Engineer: What is the target, and where does the binder sit?

Analyst: It is a Sel1 repeat family protein from Skeletonema marinoi, possibly just one domain. A nanobody covers a site formed by helix ends and their adjoining loops. Every structure and binding effect here is computed by a prediction model, with nothing measured.

Engineer: These are the sequences, numbered consecutively along each chain without an antibody numbering scheme.

Target: MKATARSAACRLLEEAAIAGHPQARYNLAGYEWRNERFDRAVKHWIIAANLGYDDSIQRLKESYKDGLVSKEDFAGALRAHQAAIDATKSPQREAAEKYLAKNAHRIIYN

Starting nanobody: EVQLVESGGGVVQPGGSLRLSCVASRITYPLSLMAWYRQTPGNQRDWLATINRKDKTTYADSVKGRFTVSRDNAKNTVYLQMNSLRPEDTALYYCRDIRYDYWGQGTLVTVSS

Modelled complex:
Amino acid sequence: MKATARSAACRLLEEAAIAGHPQARYNLAGYEWRNERFDRAVKHWIIAANLGYDDSIQRLKESYKDGLVSKEDFAGALRAHQAAIDATKSPQREAAEKYLAKNAHRIIYN
Amino acid sequence: EVQLVESGGGVVQPGGSLRLSCVASRITYPLSLMAWYRQTPGNQRDWLATINRKDKTTYADSVKGRFTVSRDNAKNTVYLQMNSLRPEDTALYYCRDIRYDYWGQGTLVTVSS
Repeated sequence: MKATARSAACRLLEEAAIAGHPQARYNLAGYEWRNERFDRAVKHWIIAANLGYDDSIQRLKESYKDGLVSKEDFAGALRAHQAAIDATKSPQREAAEKYLAKNAHRIIYN
Repeated sequence: EVQLVESGGGVVQPGGSLRLSCVASRITYPLSLMAWYRQTPGNQRDWLATINRKDKTTYADSVKGRFTVSRDNAKNTVYLQMNSLRPEDTALYYCRDIRYDYWGQGTLVTVSS
């Protein structure tokens, strides 16, 4: 098996994914997929879905239809995704979104 | 640029066997996650079997025990051995490179009594 050199960008994606950034987790899944680590890619899509990332749900649906993810894991990801979405619709989040829209600039919350 | 070409379809009696082949051409890398699907008119393609680069196989319940997927990397070919065929196995059979989402044109299997 040939060892694969990791780029600086790949290491940054891994660090951001570990820190819980949903898009970084989703992008890491794509990297794993291109490197033939399909089981790991599916696991990262599940984690991204648990964090509320919508595109991961579509990938998991395709993976379920292709026999790459179990019915149980797909159903669990759907439930976790919905719970994450519900949690991010708090009044404070809605107010922040309106503020960002009015100011045309992103505001980073700590 | 990768082309997948299925062959080996035909007409067979119930209980018979067929072996389908999927040959990849214009490929610049080893075949990876390969799979077989089938489709009847008016329906979505149904996944049947998958084989990875290390020859690990997975099957849909509807074909488990009757169908066997295998590969010959020297020939860039994936096979589907279909045994104990039934009329409900009549379909257009496709191979697919799942990693890159390439599909073949399909080969027709007809199981008729």

How do they meet?

Analyst: One target stretch runs from Trp33 to Asp39, the other from Tyr64 to Leu68. Binder Leu33 rests against target Phe38 and Leu68. Target Glu36 forms salt bridges with binder Arg53 and Arg99, while target Asp66 engages binder Arg96 and Tyr37.

Engineer: What does Thr50 to Pro in the nanobody's CDR2 do?

Analyst: Predicted binding is greatly improved, making this mutant the working design. Threonine only grazes target Asp66, whereas proline sits against target Gly67 and Leu68, probably because its compact, nonpolar ring suits that loop. Binder Lys56 also gains a salt bridge to target Asp39, although Ile98 and Arg99 lose their contacts with target Trp33.

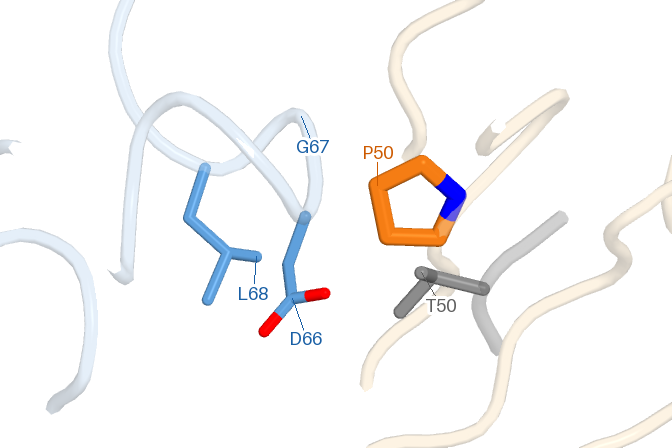
Thr50 to Pro beside target Asp66, Gly67 and Leu68, with the old side chain gray, the new one orange and target residues blue. Here and below, any dashes link polar atoms that lie close in one sampled model; the description keeps to bonds found in a majority of the models.

Engineer: And Asn52 to Met with Thr58 to Asn, both in CDR2?

Analyst: Predicted binding is improved, and both join the working design. Each old residue only brushes the target. Now Met52 lays a flexible, nonpolar chain against target Phe38, and Asn58 hydrogen-bonds to the backbone of target Gly67. Binder Ser32 and Arg53 trade polar bonds to target Glu36 for simple contact. Either mutation could account for the gain.

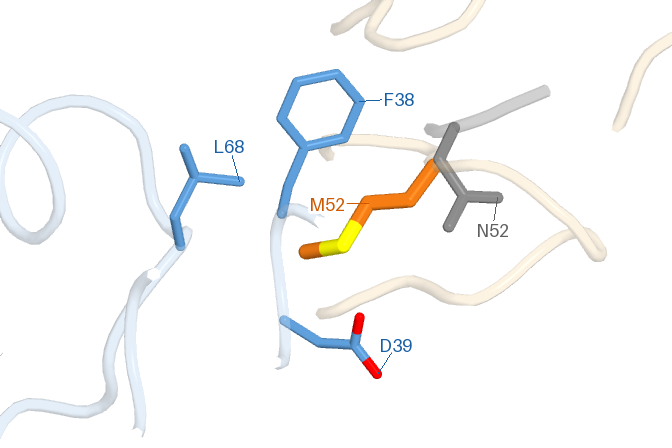
Asn52 to Met beside target Phe38, Asp39 and Leu68.

Engineer: What about Ile98 to Tyr and Arg99 to Tyr in CDR3?

Analyst: Predicted binding is sharply reduced, and the model cannot place the mutant reliably. Ile98 only skims target Asp66, but Arg99 pairs with target Glu36 and touches Phe38. Tyrosine cannot supply that positive charge, a plausible cost, though added bulk at either position may matter.

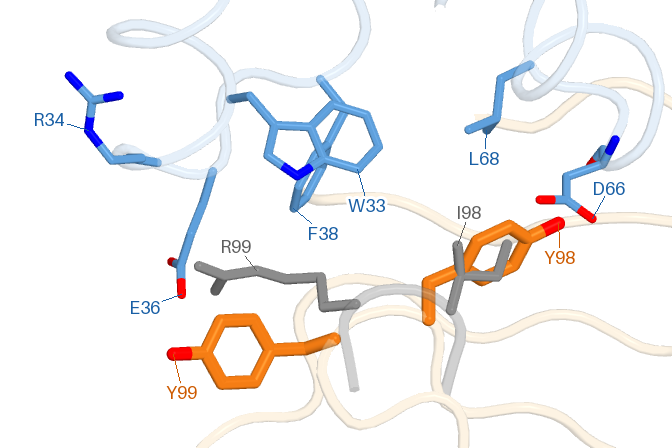
Ile98 to Tyr and Arg99 to Tyr, overlaid on the earlier pose near target Trp33, Glu36, Phe38 and Asp66.

Engineer: In CDR1, Ser32 to Asn with Leu33 to Tyr?

Analyst: Predicted binding is heavily reduced, with no dependable pose. In the working design, Ser32 touches target Glu36 and Phe38, and Leu33 nestles among target Trp33, Phe38 and Leu68. Both replacements are larger and might crowd this hydrophobic patch, but their effects cannot be separated.

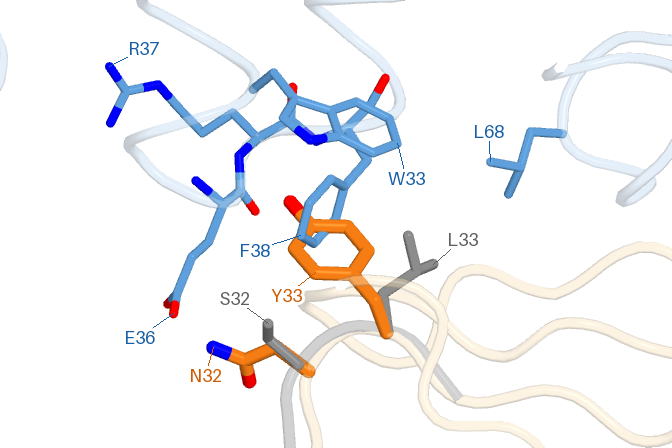
Ser32 to Asn and Leu33 to Tyr, overlaid on the earlier pose near target Trp33, Glu36, Phe38 and Leu68.

Engineer: How does Thr57 to Ala in CDR2 fare?

Analyst: Predicted binding is essentially unchanged, and the working design keeps threonine. Neither residue makes lasting contact with the target, which may explain the tolerance. Binder Ser32, Met52 and Arg53 rearrange their contacts without net benefit.

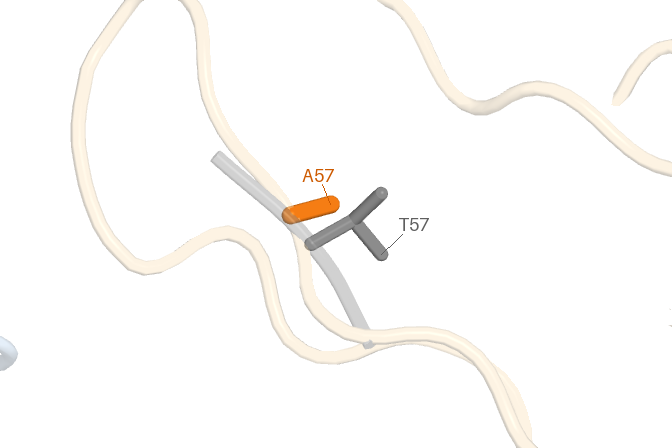
Thr57 to Ala, with no target residue near enough to draw.

Engineer: Suppose Arg53 to Tyr in CDR2 accompanies Arg99 to Tyr?

Analyst: Predicted binding is greatly reduced, and the placement becomes uncertain. Arg53 lies against target Glu36, and Arg99 forms a salt bridge with it. Removing both positive charges probably suits this acidic residue poorly.

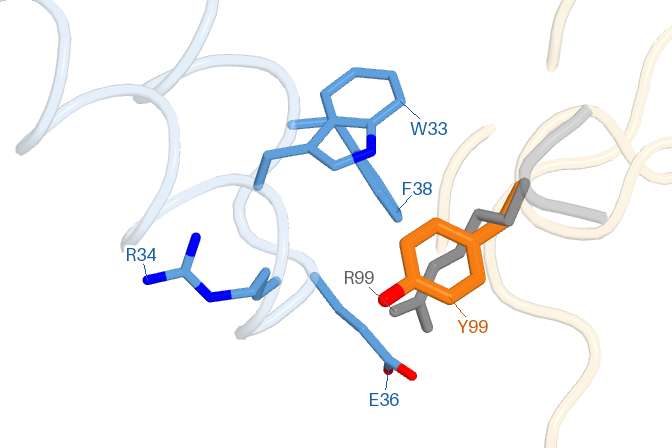
Arg99 to Tyr near target Trp33, Arg34, Glu36 and Phe38.

Engineer: What happens with Asn58 to Val plus Ile98 to Asn?

Analyst: This mutant's predicted binding is much reduced, with no trustworthy pose. Valine's side chain cannot reproduce Asn58's hydrogen bond to the backbone of target Gly67. Ile98 has only marginal contact with target Asp66, but making it polar could contribute too.

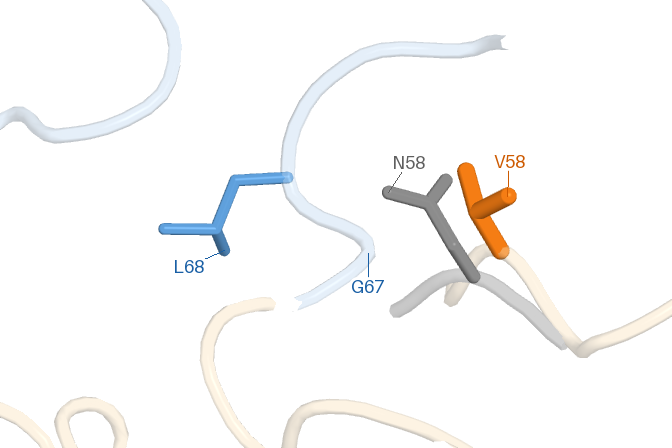
Asn58 to Val, overlaid on the earlier pose beside target Gly67 and Leu68.

Engineer: And Pro50 to Ile alone?

Analyst: Predicted binding is strongly reduced. Isoleucine still meets target Gly67 and Leu68, and binder Trp47 and Arg53 even gain hydrogen bonds to the target backbone, so the contacts do not explain the drop. Since proline outperforms both threonine and isoleucine, its shape or backbone constraint may be what counts.

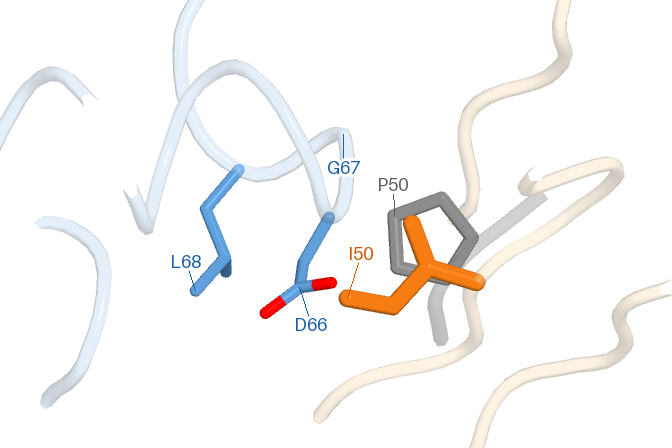
Pro50 to Ile beside target Asp66, Gly67 and Leu68.

Engineer: What of Arg53 to Tyr with Arg96 to His in CDR3?

Analyst: Predicted binding is reduced by a wide margin, and no reliable pose emerges. Arg53 ordinarily touches target Glu36, while Arg96 pairs with target Asp66. Histidine is shorter and mostly neutral, so it probably cannot sustain that salt bridge, though the tyrosine may share responsibility.

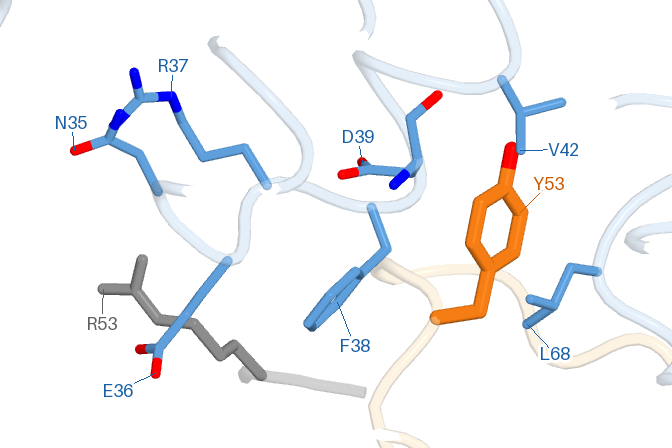
Arg53 to Tyr, overlaid on the earlier pose near target Glu36, Arg37, Phe38 and Asp39.

Engineer: And Arg53 to Lys with Arg96 to Tyr?

Analyst: Again predicted binding is greatly reduced, leaving the pose unresolved. Lysine retains the positive charge that sits by target Glu36, but tyrosine removes the one facing target Asp66. That suggests Arg96 matters, without isolating it.

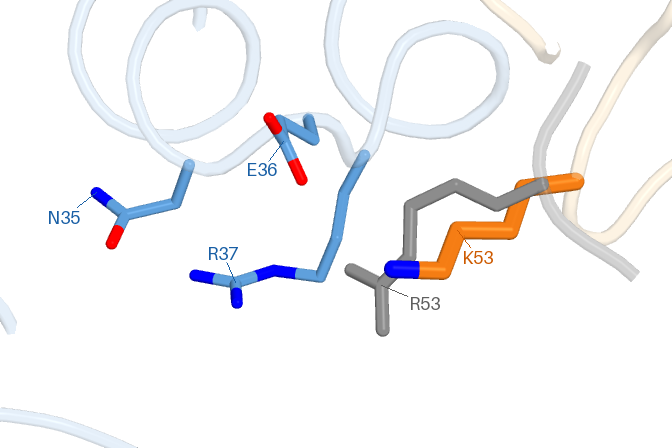
Arg53 to Lys, overlaid on the earlier pose near target Asn35, Glu36 and Arg37.

Engineer: What does Leu33 to Val do by itself?

Analyst: Predicted binding is sharply reduced. Leucine spans target Trp33, Phe38 and Leu68, while the shorter valine reaches only Phe38. Binder Arg53 regains its salt bridge to target Glu36, yet that apparently cannot compensate for an underfilled hydrophobic patch.

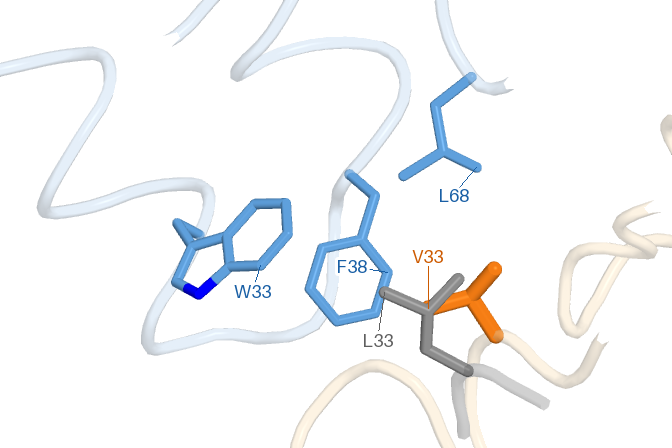
Leu33 to Val beside target Trp33, Phe38 and Leu68.

Engineer: How about Tyr29 to Leu in CDR1 with Arg99 to Lys?

Analyst: Predicted binding is improved, so the working design takes both. Position 29 has no persistent target contact either way. Lys99 preserves the salt bridge to target Glu36 and the contact with Phe38, and adds a hydrogen bond to the backbone of target Arg34. Binder Leu31 now meets target Glu36 as Ser32 and Arg53 let go. Lysine's added bond is a plausible cause, but Leu29 could help by reshaping CDR1.

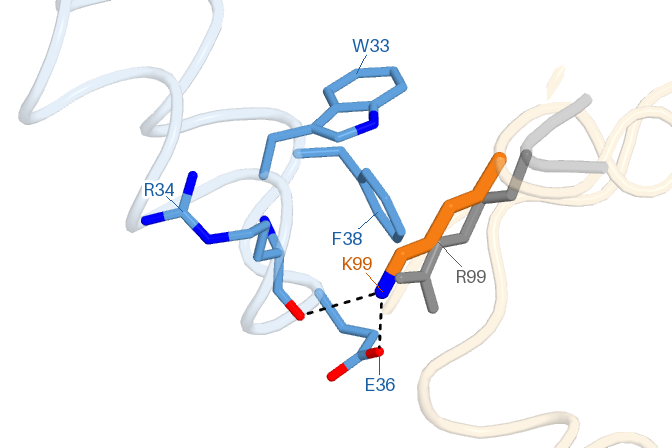
Arg99 to Lys beside target Trp33, Arg34, Glu36 and Phe38.

Engineer: What comes of Ser32 to Val?

Analyst: Predicted binding is greatly reduced. Serine now only brushes target Phe38, whereas valine presses against both Phe38 and Glu36. Binder Arg53 gains a salt bridge to Glu36, but Leu31 loses that target residue and Lys99 loses its bond to target Arg34. The extra bulk may disturb better contacts than it creates.

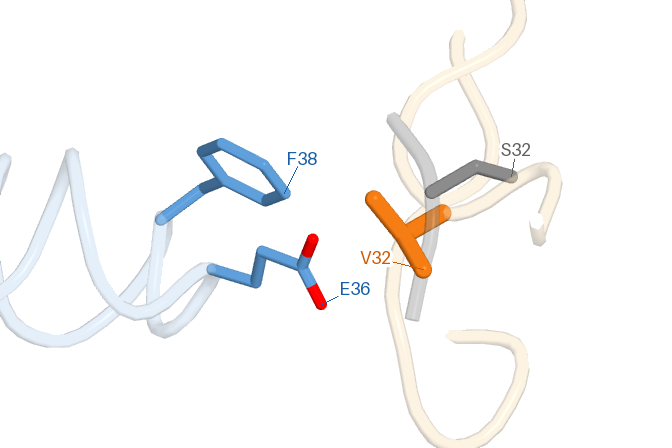
Ser32 to Val beside target Glu36 and Phe38.

Engineer: And Leu33 to Asn together with Arg96 to Lys?

Analyst: Predicted binding is heavily reduced, with no credible placement. Asparagine puts a polar group where leucine fits among target Trp33, Phe38 and Leu68. Lysine keeps the charge for target Asp66 but lacks arginine's reach and flat head group. Either could be costly.

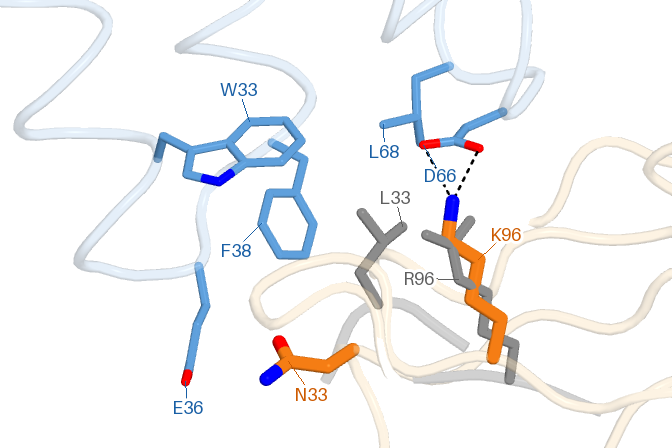
Leu33 to Asn and Arg96 to Lys near target Trp33, Phe38, Asp66 and Leu68.

Engineer: What about Arg53 to Glu with Lys99 to Thr?

Analyst: The pair leaves predicted binding much reduced. Arg53 lies against the similarly positive target Arg37. Glu53 hydrogen-bonds to the backbone of target Phe38 and Asp39, but brings its negative charge near Asp39's. Thr99 gives up the bonds to target Glu36 and Arg34 and scarcely reaches Phe38. Those losses and the new repulsion may both contribute.

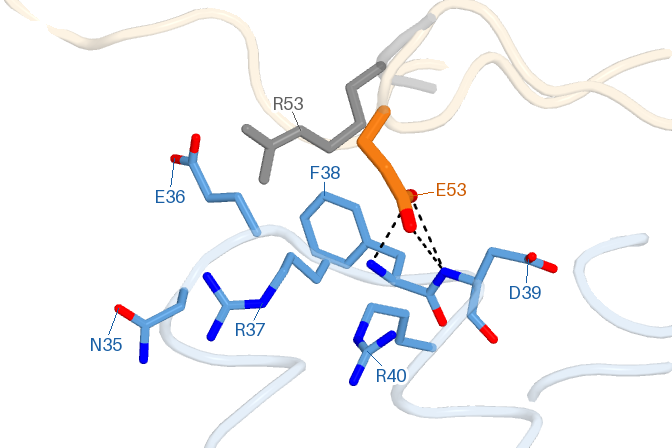
Arg53 to Glu beside target Glu36, Arg37, Phe38 and Asp39.

Engineer: And Arg53 to Ser with Ile98 to Pro?

Analyst: Predicted binding is strongly reduced. Ser53 exchanges the contact with target Arg37 for a hydrogen bond to Asp39. Pro98 loses isoleucine's light contacts with target Trp33, Asp66 and Leu68. Binder Leu31, Leu33 and Trp47 also shed contacts, and Lys56 approaches the positive target Lys43. Proline might distort CDR3, but neither mutation is isolated.

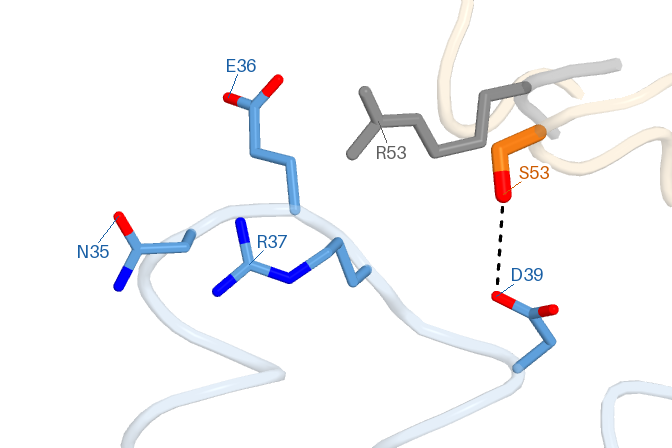
Arg53 to Ser near target Glu36, Arg37 and Asp39.

Engineer: How does Asn58 to Asp compare?

Analyst: Predicted binding is reduced by a large amount. The hydrogen bond to target Gly67's backbone disappears, and binder Leu31 leaves target Glu36. Asparagine's amide can donate to a backbone carbonyl, which charged aspartate cannot. That likely distinction also fits valine, while threonine may be too short.

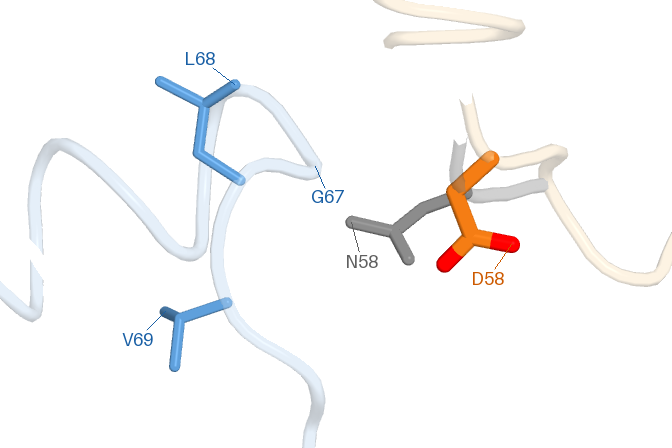
Asn58 to Asp beside target Gly67, Leu68 and Val69.

Engineer: What does Leu31 to Val in CDR1 do?

Analyst: Predicted binding is reduced. Leucine touches target Glu36, and valine seems too short to maintain that contact. Binder Arg53 no longer sits near target Arg37's positive charge, but any relief is apparently insufficient.

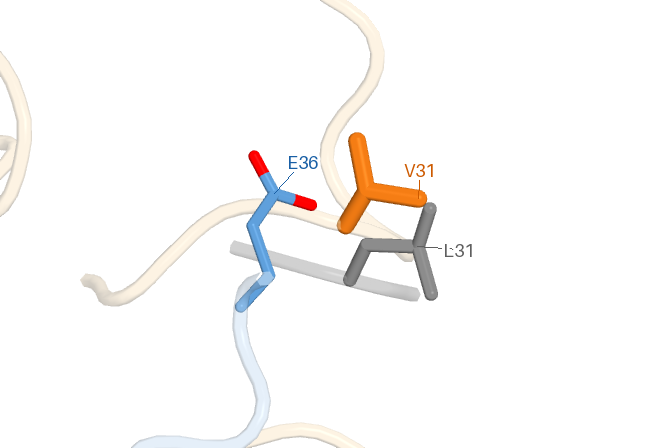
Leu31 to Val beside target Glu36.

Engineer: Which design is best overall?

Analyst: The working design, carrying Tyr29 to Leu, Thr50 to Pro, Asn52 to Met, Thr58 to Asn and Arg99 to Lys. Its predicted binding is greatly improved over the start, and its interface is modelled with confidence.

Final nanobody: EVQLVESGGGVVQPGGSLRLSCVASRITLPLSLMAWYRQTPGNQRDWLAPIMRKDKTNYADSVKGRFTVSRDNAKNTVYLQMNSLRPEDTALYYCRDIKYDYWGQGTLVTVSS

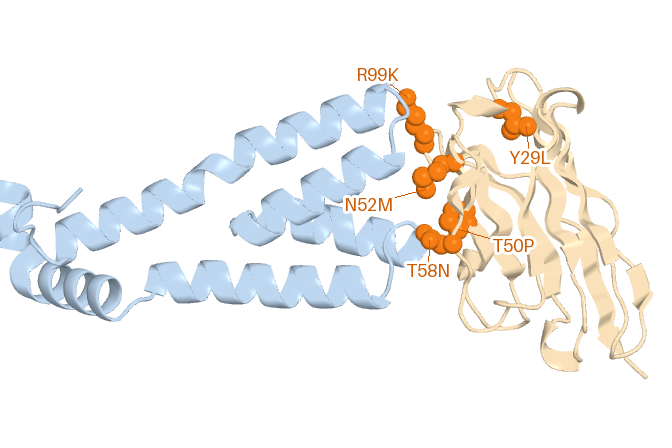
The final complex, with the target pale blue, the binder pale orange and side chains that differ from the start as orange spheres.

Engineer: So what does this target want from a binder?

Analyst: The predictions favor closely fitted nonpolar side chains: binder Leu33 among target Trp33, Phe38 and Leu68, Pro50 against Gly67 and Leu68, Met52 against Phe38, and Leu31 reaching Glu36. Around them, they favor positive partners for the target's acids: Lys99 for Glu36, Arg96 for Asp66 and Lys56 for Asp39. Binder Asn58 supplies a hydrogen bond to target Gly67's backbone, while framework Tyr37 and Trp47 hold the region around target Asp66.

They disfavor shortening binder Leu31 or Leu33, enlarging Ser32, putting isoleucine at 50 or placing an acid at 58. Every mutant replacing Arg53, Arg96 or Ile98, or removing the charge at 99, also has reduced predicted binding, though each carries a second mutation. At this site, the predictions reward fit and suitable chemistry more reliably than added contact.